A histidine sits on a strand of the target, between two aromatic residues, with the binder's own strands lying against it. The target is a lipocalin family protein from an uncultured Alistipes species, and the binder is an 81-residue minibinder. Nothing here is measured in a lab: the structures and the verdict on each change are all computed predictions.

Target sequence: MKKLLFFAAALFAAVSFSACSDDDNFDAGSIVGTWQYVREVGYEISHGEREDYDETINHQMLYTFNENGSGKLSEYGSDDNTFTWSMSGGNQLTISFTDEIDRARTYTIVKLTSSEMQLFYHIKALDEHGREFEQKFTMYFTR

Starting binder: MIEITFKELKEKFPDKILQVAIFVDGKPIQFPANIEELSEVFPDDFPLFEFINENGQVNIAPRKLTDEQKKKLLDIAEKNQ

Co-folded model of the target and the binder:
């Protein structure tokens, strides 16, 4: 019998991410600058299988957001990767990398202070075979 | 996710910015769109899946896309960057 180890226990705890809105100043000016990407935690469900992960970024990986809507990802040992960004709905952040064949992701900002940023992504879709796909994770940044 | 027609979606969320989720070249993408933009893509009887996440973000996923619908959606995604 298969183990049901892939419960989204974070669903019950993570649904209170709105409690992180103790900082209700989510404007574009607050994002501008350079952020160190430090952690990603979440899961992906594809092909009927769930993979959970909690990854710490142990090298320089910097997201720079410019006032003009441009940005770049600078990672130690790699060429810079440019992107565009925009905000909508007061807490939605869309990032689109130019060298990733213009694929965009829209995140929910769940924390934004002078020194910390957390971006939440939760998508469900149907793949090319009509199977359900789910991806849910939080990116953690400091500066 | 629940199944909803585009007509029902328009009635439920007439003024909301929706997050459209599709697969392109084996990769999921998500982008914002409003009802007016999506009306250029979907007839009223078009079947969609609706998912509202923990933060109230309304995500929609089409069941199947024609090549023309996919192209129109990607144009919306680029415009709304």
């Amino acid at each position: 019998m298969k183990k049901l180890l892939f419960f989204a226990a974070a669903l019950f705890a993570a649904v209170s991410f709105s409690a992180c809105s103790d900082d209700d100043n989510f404007d574009a000016g607050s994002i501008v600058g350079t952020w160190q990407y430090v952690r990603e935690v979440g899961y992906e469900i594809s092909h009927g299988e769930r993979e959970d992960y909690d990854e710490t970024i142990n090298h320089q990986m910097l997201y720079t957001f410019n006032e003009n809507g441009s940005g770049k990802l600078s990672e130690y040992g790699s060429d810079d990767n440019t992107f565009t960004w925009s905000m909508s709905g007061g807490n939605q952040l869309t990032i689109s990398f130019t060298d990733e064949i213009d694929r965009a992701r829209t995140y929910t900002i769940v924390k934004l202070t002078s020194s910390e940023m957390q971006l939440f992504y939760h998508i469900k879709a149907l793949d090319e075979h009509g199977r359900e796909f789910e991806q849910k994770f939080t990116m953690y940044f400091t500066r | 996710m629940i199944e909803i027609t585009f007509k029902e979606l328009k009635e439920k969320f007439p003024d909301k910015i929706l997050q459209v989720a599709i697969f392109v070249d084996g990769k999921p993408i998500q982008f914002p769109a409003n009802i007016e933009e999506l009306s250029e893509v979907f007839p009223d009887d078009f079947p969609l899946f609706e998912f509202i996440n923990e933060n109230g973000q309304v995500n929609i996923a089409p069941r199947k896309l024609t090549d023309e619908q996919k192209k129109k959606l990607l144009d919306i995604a680029e415009k709304n960057q």

That histidine is H122. At the outset, binder F51 and N53 rest against it, while binder E54 hydrogen-bonds to it and forms a salt bridge with target K136. Further along, binder F23 covers the target's stretch from A125 to E128, together with F133, and binder M1 lies across target K124, L126 and E132. Each mutant is built on the best design so far, which I call the reference, and compared with it.

Once F23L, F31D and E54M are made, the predicted interaction with the target is undermined. Leucine at 23, on the first strand, keeps most of the ring's neighbours but lets go of target E128. D31, on the second strand, finds a salt bridge with target R103. Methionine at loop position 54 gives up the polar bonds to target H122 and K136 and leans on T108 and F120 instead. The new salt bridge apparently does not cover the losses, though with several edits and a shifted pose we cannot apportion the damage.

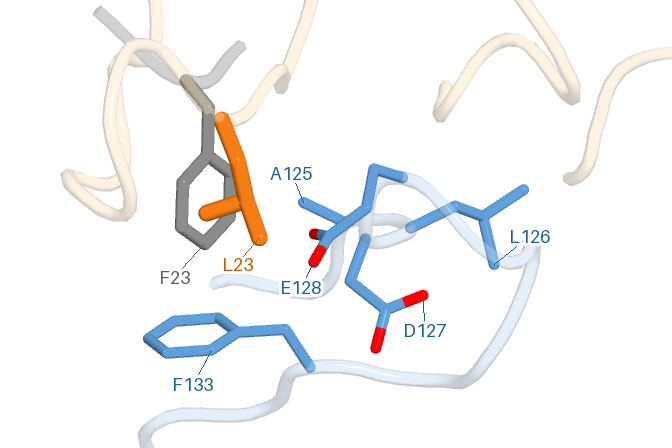
F23L beside target A125, L126, D127, E128 and F133, with the old side chain gray, the new one orange and the target's residues blue. The close-ups each come from a single predicted structure, whose polar contacts are dashed; some don't hold up in repeat predictions, and the text doesn't count them.

The N53D variant's engagement with the target likely remains steady in the model. This third-strand asparagine rests on target H122, whereas the aspartate, the same size but charged, only grazes it. The pose shifts and binder Q30 slips off target Y121, at no evident net cost. The starting design remains the reference.

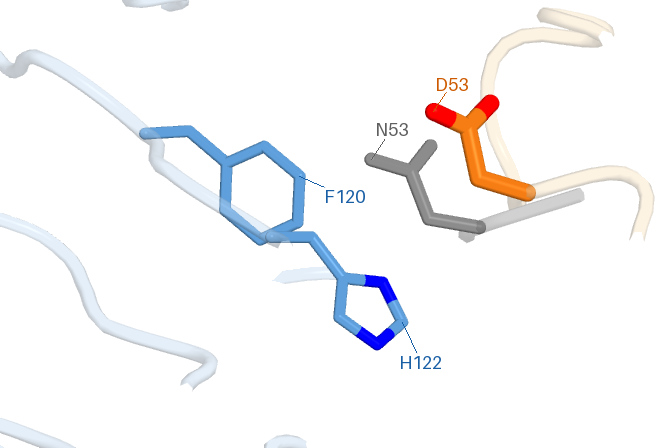
N53D with target F120 and H122.

Once F51M, N53Q and E54K are made, the binder is expected to grip the target far more loosely than the reference does. The model cannot place it with any confidence, so there are no new contacts to read. All the edited positions originally touch target H122. Lysine at 54 is a natural suspect, since it puts a positive charge where an acid pairs with target K136, but this mutant does not isolate it.

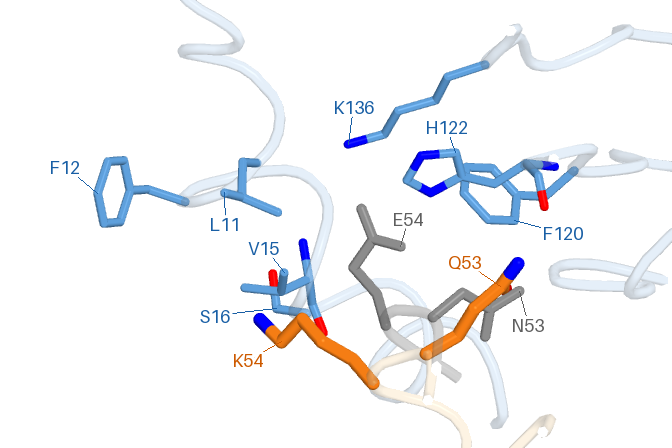
E54K and N53Q, laid onto the earlier design's pose, with target L11, F12, V15, S16, F120, H122 and K136.

Predicted binding after E50F is about the same. Neither glutamate nor phenylalanine at this third-strand position makes a lasting contact with the target, so the added ring seems to have nothing to bury itself against. Small gains and losses elsewhere appear to cancel, and the edit is left behind.

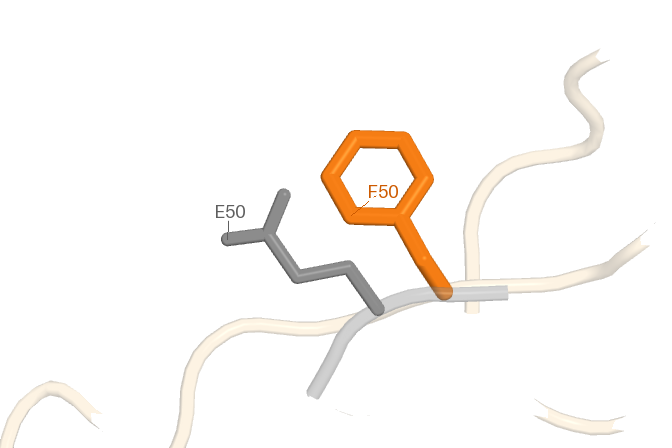
E50F, with no target residue close enough to be drawn.

When K12L, E50P and P62V are introduced into the reference, predicted binding improves. Lysine 12, in the binder's first helix, has no steady partner, but leucine settles against L4 and F7 on a target helix. A nonpolar side chain suits that greasy surface, making this a plausible source of the gain, though it is not tested alone. P50 makes no lasting contact here, and V62, like the proline before it, only brushes target L126. Binder Q30 also gains a hydrogen bond to the backbone of target H122. All three edits go into the new reference.

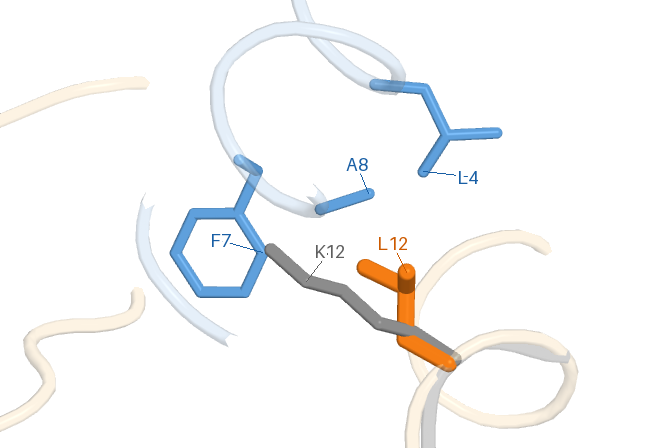
K12L with target L4, F7 and A8, the old binder laid onto the new pose.

Carrying I29F, Q57E and N80Q, the modelled complex appears about as stable as the reference. On the second strand, phenylalanine extends the isoleucine's contact with target D102 to I101. On the fourth, glutamate loses the hydrogen bond that Q57 makes to target Q92, and near the C-terminus Q80 drops a faint contact with target S86. Added packing may be offsetting lost hydrogen bonds. None of these edits is kept.

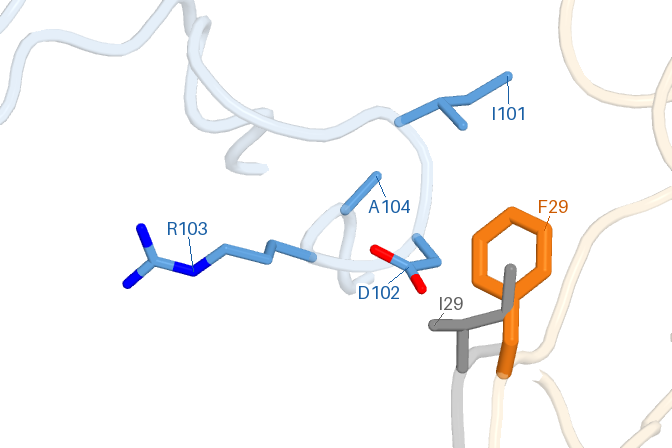
I29F with target I101, D102, R103 and A104.

Once D25Q is made, the predicted interaction is weakened. This loop residue only skims target E128 in either form, and one might have expected removing an acid near an acid to help. Elsewhere, binder Q30 loses its bond to the backbone of target H122, and binder N59 comes off K124. The local contacts do not explain the result; the aspartate may help shape the binder's own loop.

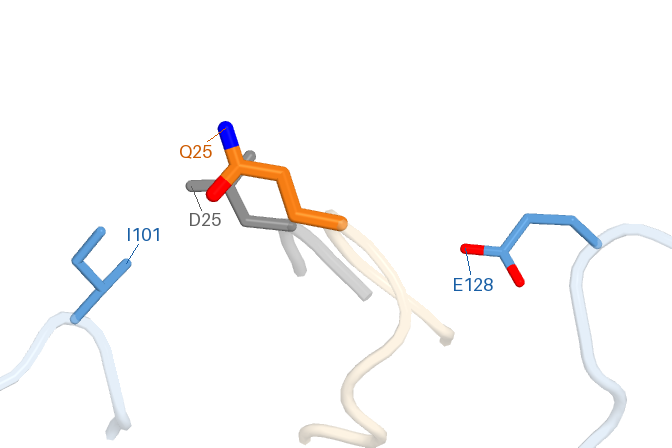
D25Q with target I101 and E128.

The N53D variant's engagement, with the edit now made on the updated reference, likely intensifies in the model. Asparagine only grazes target F120 and H122 here, and aspartate has no steady contact at all. The gains are around it: binder E54 settles against H122, N55 hydrogen-bonds to target T108, and the G26 backbone bonds to target E128, although Q30 and N59 lose hydrogen bonds. I read the benefit as indirect, perhaps a better seating of the adjacent loop. An edit that is neutral in one background can pay in another, and D53 joins the reference.

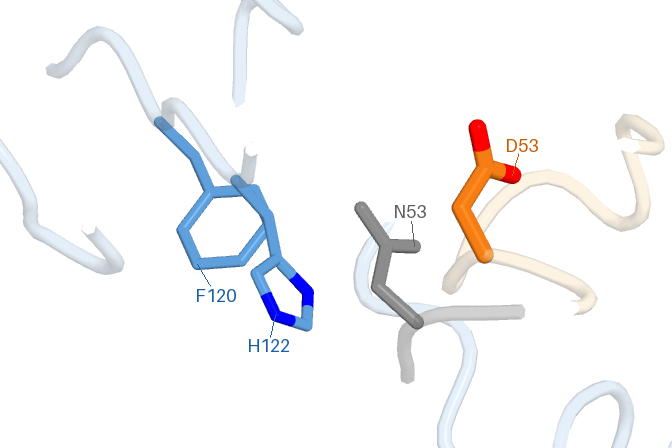
N53D with target F120 and H122.

Once E54Q is made, the binder is predicted to hold the target far more loosely than the reference does. Glutamate lies against target F120 and H122, hydrogen-bonds to the histidine and pairs with K136. Glutamine retains only the F120 contact. This is a clean comparison, because the side chain keeps nearly the same shape while losing its charge, and it argues strongly for a carboxylate here.

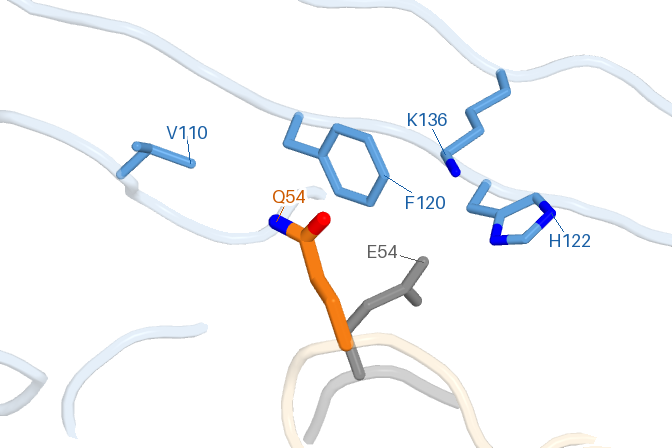
E54Q with target V110, F120, H122 and K136.

Predicted binding after M1H is weaker. The N-terminal methionine drapes over target K124, L126 and E132, with a backbone hydrogen bond to E132. Histidine still hydrogen-bonds to E132 but loses the packing. A flexible nonpolar chain probably suits the leucine and the aliphatic stems of its charged neighbours better than a compact polar ring does.

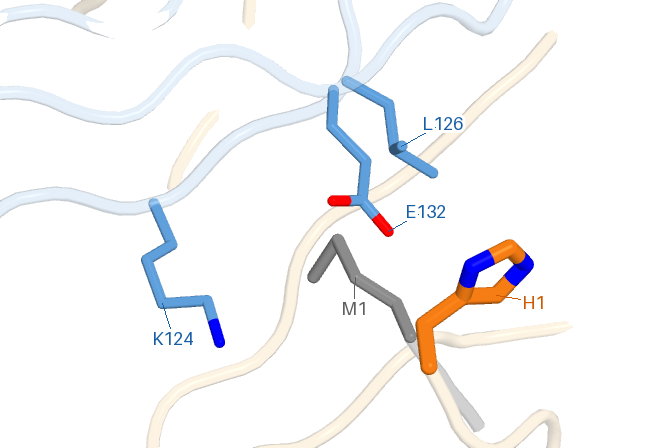
M1H with target K124, L126 and E132.

When E8Q, F23M and Q30M are introduced, modelled binding declines. Position 8, in the first helix, merely exchanges a glancing contact with target K3 for one with L4. Methionine at 30 touches target I123 just as the glutamine does. Methionine at 23 keeps most of the ring's contacts but misses target E128, and the backbone bonds from binder G26 and M1 disappear. Losing the flat ring is a reasonable guess at the cause, though the edits are not separated.

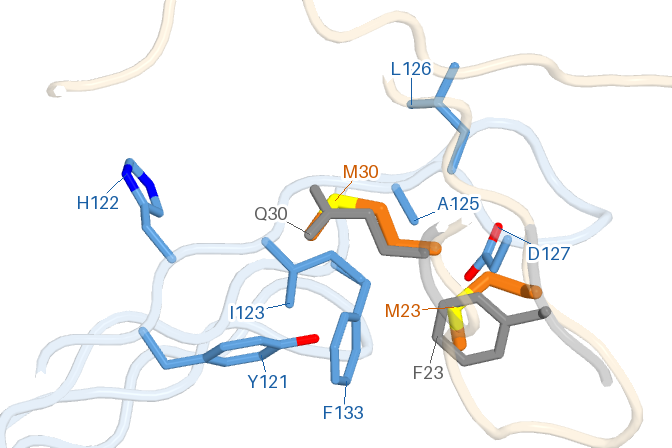
F23M and Q30M with target Y121, H122, I123, A125, L126, D127 and F133.

Carrying F23L, K27N and D53E, the predicted complex appears far less stable than the reference. Leucine at 23 again falls short of target E128, and N27, on the second strand, loses a faint contact with target I101. The longer acid at 53 reaches target H122 and hydrogen-bonds to it, but binder E54 comes off F120, perhaps crowded by its neighbour. A new hydrogen bond is no guarantee of a better design.

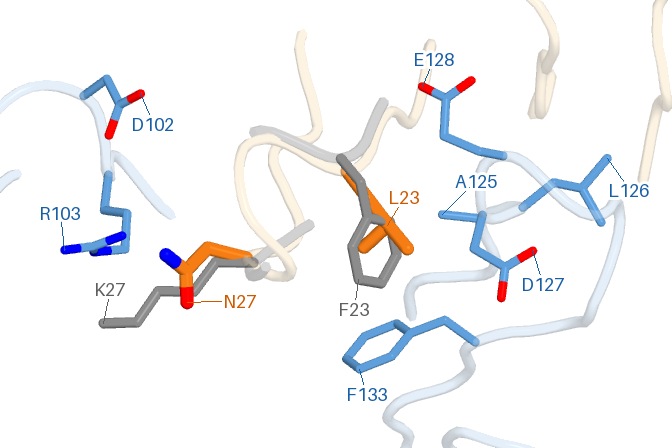
F23L and K27N with target D102, R103, A125, L126, D127, E128 and F133.

Once I4V, E54I and N55L are made, the predicted interaction is severely undermined. V4, near the N-terminus, only brushes target K3 and L4. Isoleucine at 54 stays against target F120 and gains a backbone bond to S18, but the links to H122 and K136 are gone. Leucine at 55 trades a hydrogen bond to target T108 for packing against T108 and Q92. As with E54Q, nonpolar contact seems a poor substitute for the charge pair.

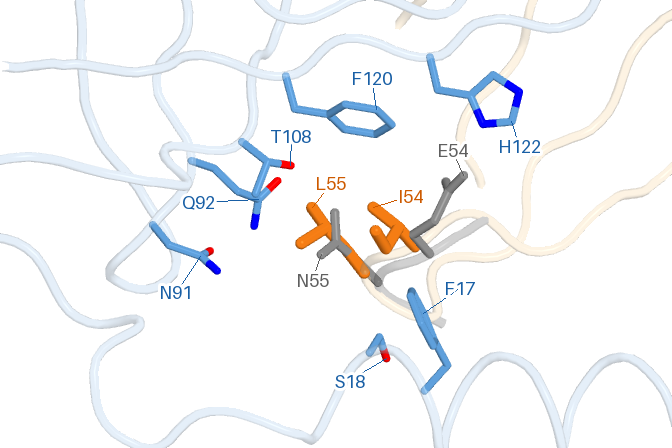
E54I and N55L with target F17, S18, N91, Q92, T108, F120 and H122.

The engagement of the variant with F51M, E54D and L74F likely intensifies in the model. Methionine at 51 lies against both H122 and K124 of the target, where the phenylalanine in the reference reaches only K124. The shorter acid at 54 gives up target F120 and H122 yet keeps the K136 salt bridge, suggesting that the charge pair is the part that matters. Position 74, in the third helix, stays clear of the target. Binder D53 now meets target F120, and Q30 regains Y121 and the H122 backbone. No edit can take sole credit, and all are carried forward. F51M also belongs to the earlier mutant with N53Q and E54K, so methionine is evidently tolerable in the right company.

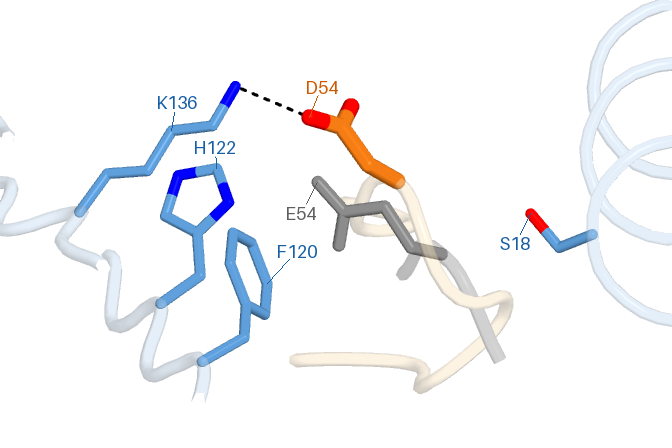
E54D with target S18, F120, H122 and K136.

Once R63I is made, the binder is expected to grip the target far more loosely than the reference does, and no reliable pose emerges. This loop arginine has only slight contact with target L126 and G130, too little to explain so large an effect. Its charge or its role in the binder's own structure may matter.

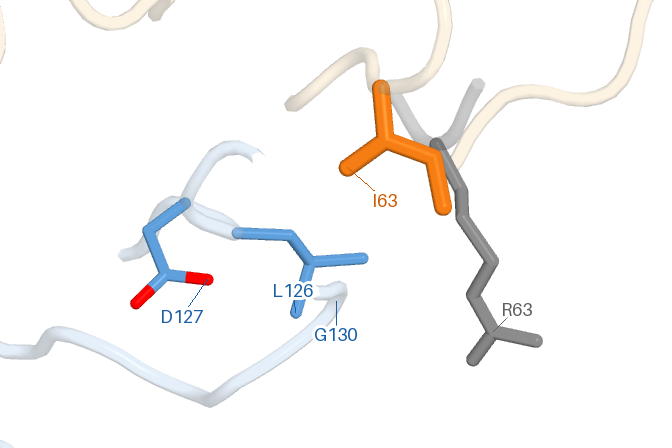
R63I with target L126, D127 and G130.

Predicted binding after F23P is far weaker, again without a trustworthy placement. Proline removes the ring that covers target A125, L126, D127 and F133. It also lacks the backbone NH that a strand uses to pair with its neighbour, so the damage may involve the binder's sheet as well as the interface.

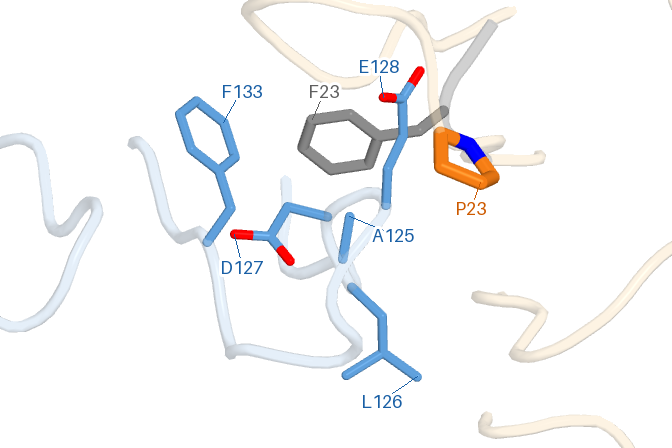
F23P with target A125, L126, D127, E128 and F133.

When F13R, Q30M and V62A are introduced, predicted binding declines steeply, and the model cannot settle on a pose. In the reference, loop residue F13 rests on target L11, an unpromising partner for arginine. Q30 lies against target Y121 and I123 and hydrogen-bonds to the H122 backbone, which a methionine side chain cannot do in the same way. V62 only skims target L126. The first two edits look the likelier culprits, but that is inference.

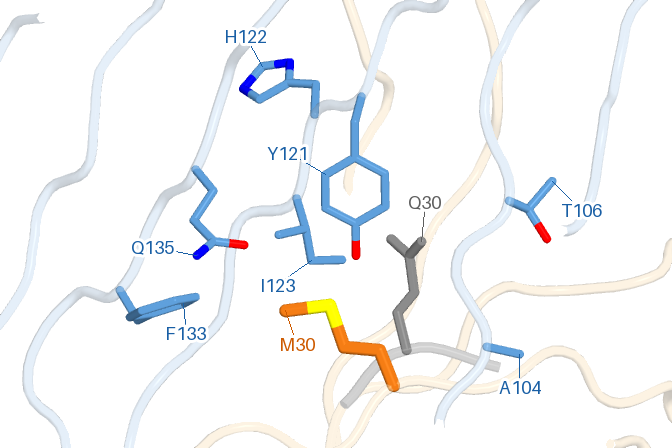
Q30M with target A104, T106, Y121, H122, I123, F133 and Q135.

Carrying M1Y, M51W and G56N, the modelled complex appears far less stable than the reference. Each new side chain actually adds contact. Y1 keeps the methionine's partners and bonds to the backbone of target A125, W51 extends to target I123, and N56, on the fourth strand, presses on target A14 and S18. Meanwhile, binder Q30 loses target Y121 and the H122 backbone, and D53 leaves F120. The extra bulk may disturb the fit, or position 56 may need glycine's backbone freedom.

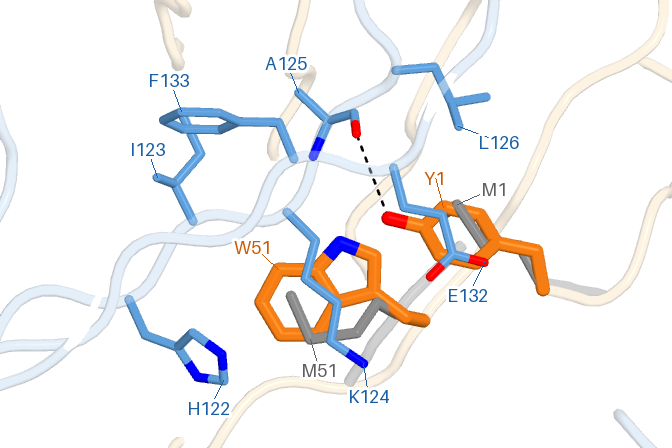
M1Y and M51W with target H122, I123, K124, A125, L126, E132 and F133.

The best design overall is therefore the one carrying K12L, E50P, F51M, N53D, E54D, P62V and L74F. It is predicted to bind far better than the starting design, with a confidently modelled interface.

Final binder: MIEITFKELKELFPDKILQVAIFVDGKPIQFPANIEELSEVFPDDFPLFPMIDDNGQVNIAVRKLTDEQKKKLFDIAEKNQ

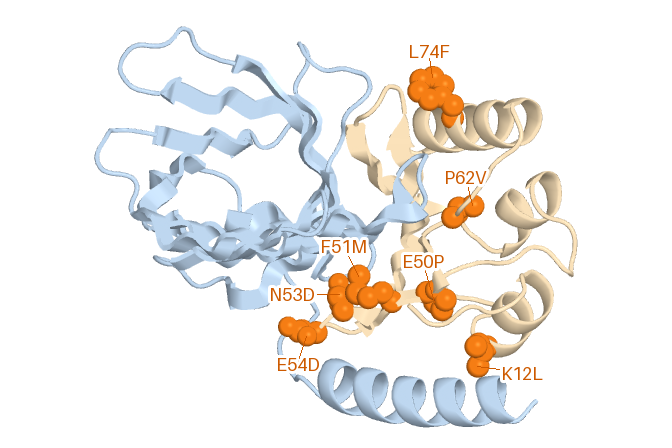
The whole final complex, with the target pale blue, the binder pale orange and the side chains that differ from the start as orange spheres.

For this target, the predictions favor, most clearly, an acid at binder position 54 facing target K136. Both glutamate and aspartate serve, while every mutant with a neutral or positive residue there fares worse. Beside it, they favor aspartate at 53, at least in the improved background, and methionine at 51 against target H122 and K124. Glutamine at 30 offers a hydrogen bond to the target's H122 backbone.

The nonpolar contacts favored are phenylalanine at binder 23 over target A125 to D127 and F133, methionine at 1 across target K124, L126 and E132, and leucine at 12 with phenylalanine at 13 against the target helix bearing L4, F7 and L11. The evidence for 12, 13, 30 and 51 comes only from combined edits, so I hold it more lightly.

The predictions argue against losing the charge at 54, replacing the ring at 23, putting histidine at 1, or adding bulk simply to make more contact. They also favor leaving binder D25 and R63 in place, since changing either is costly even though both hardly reach the target.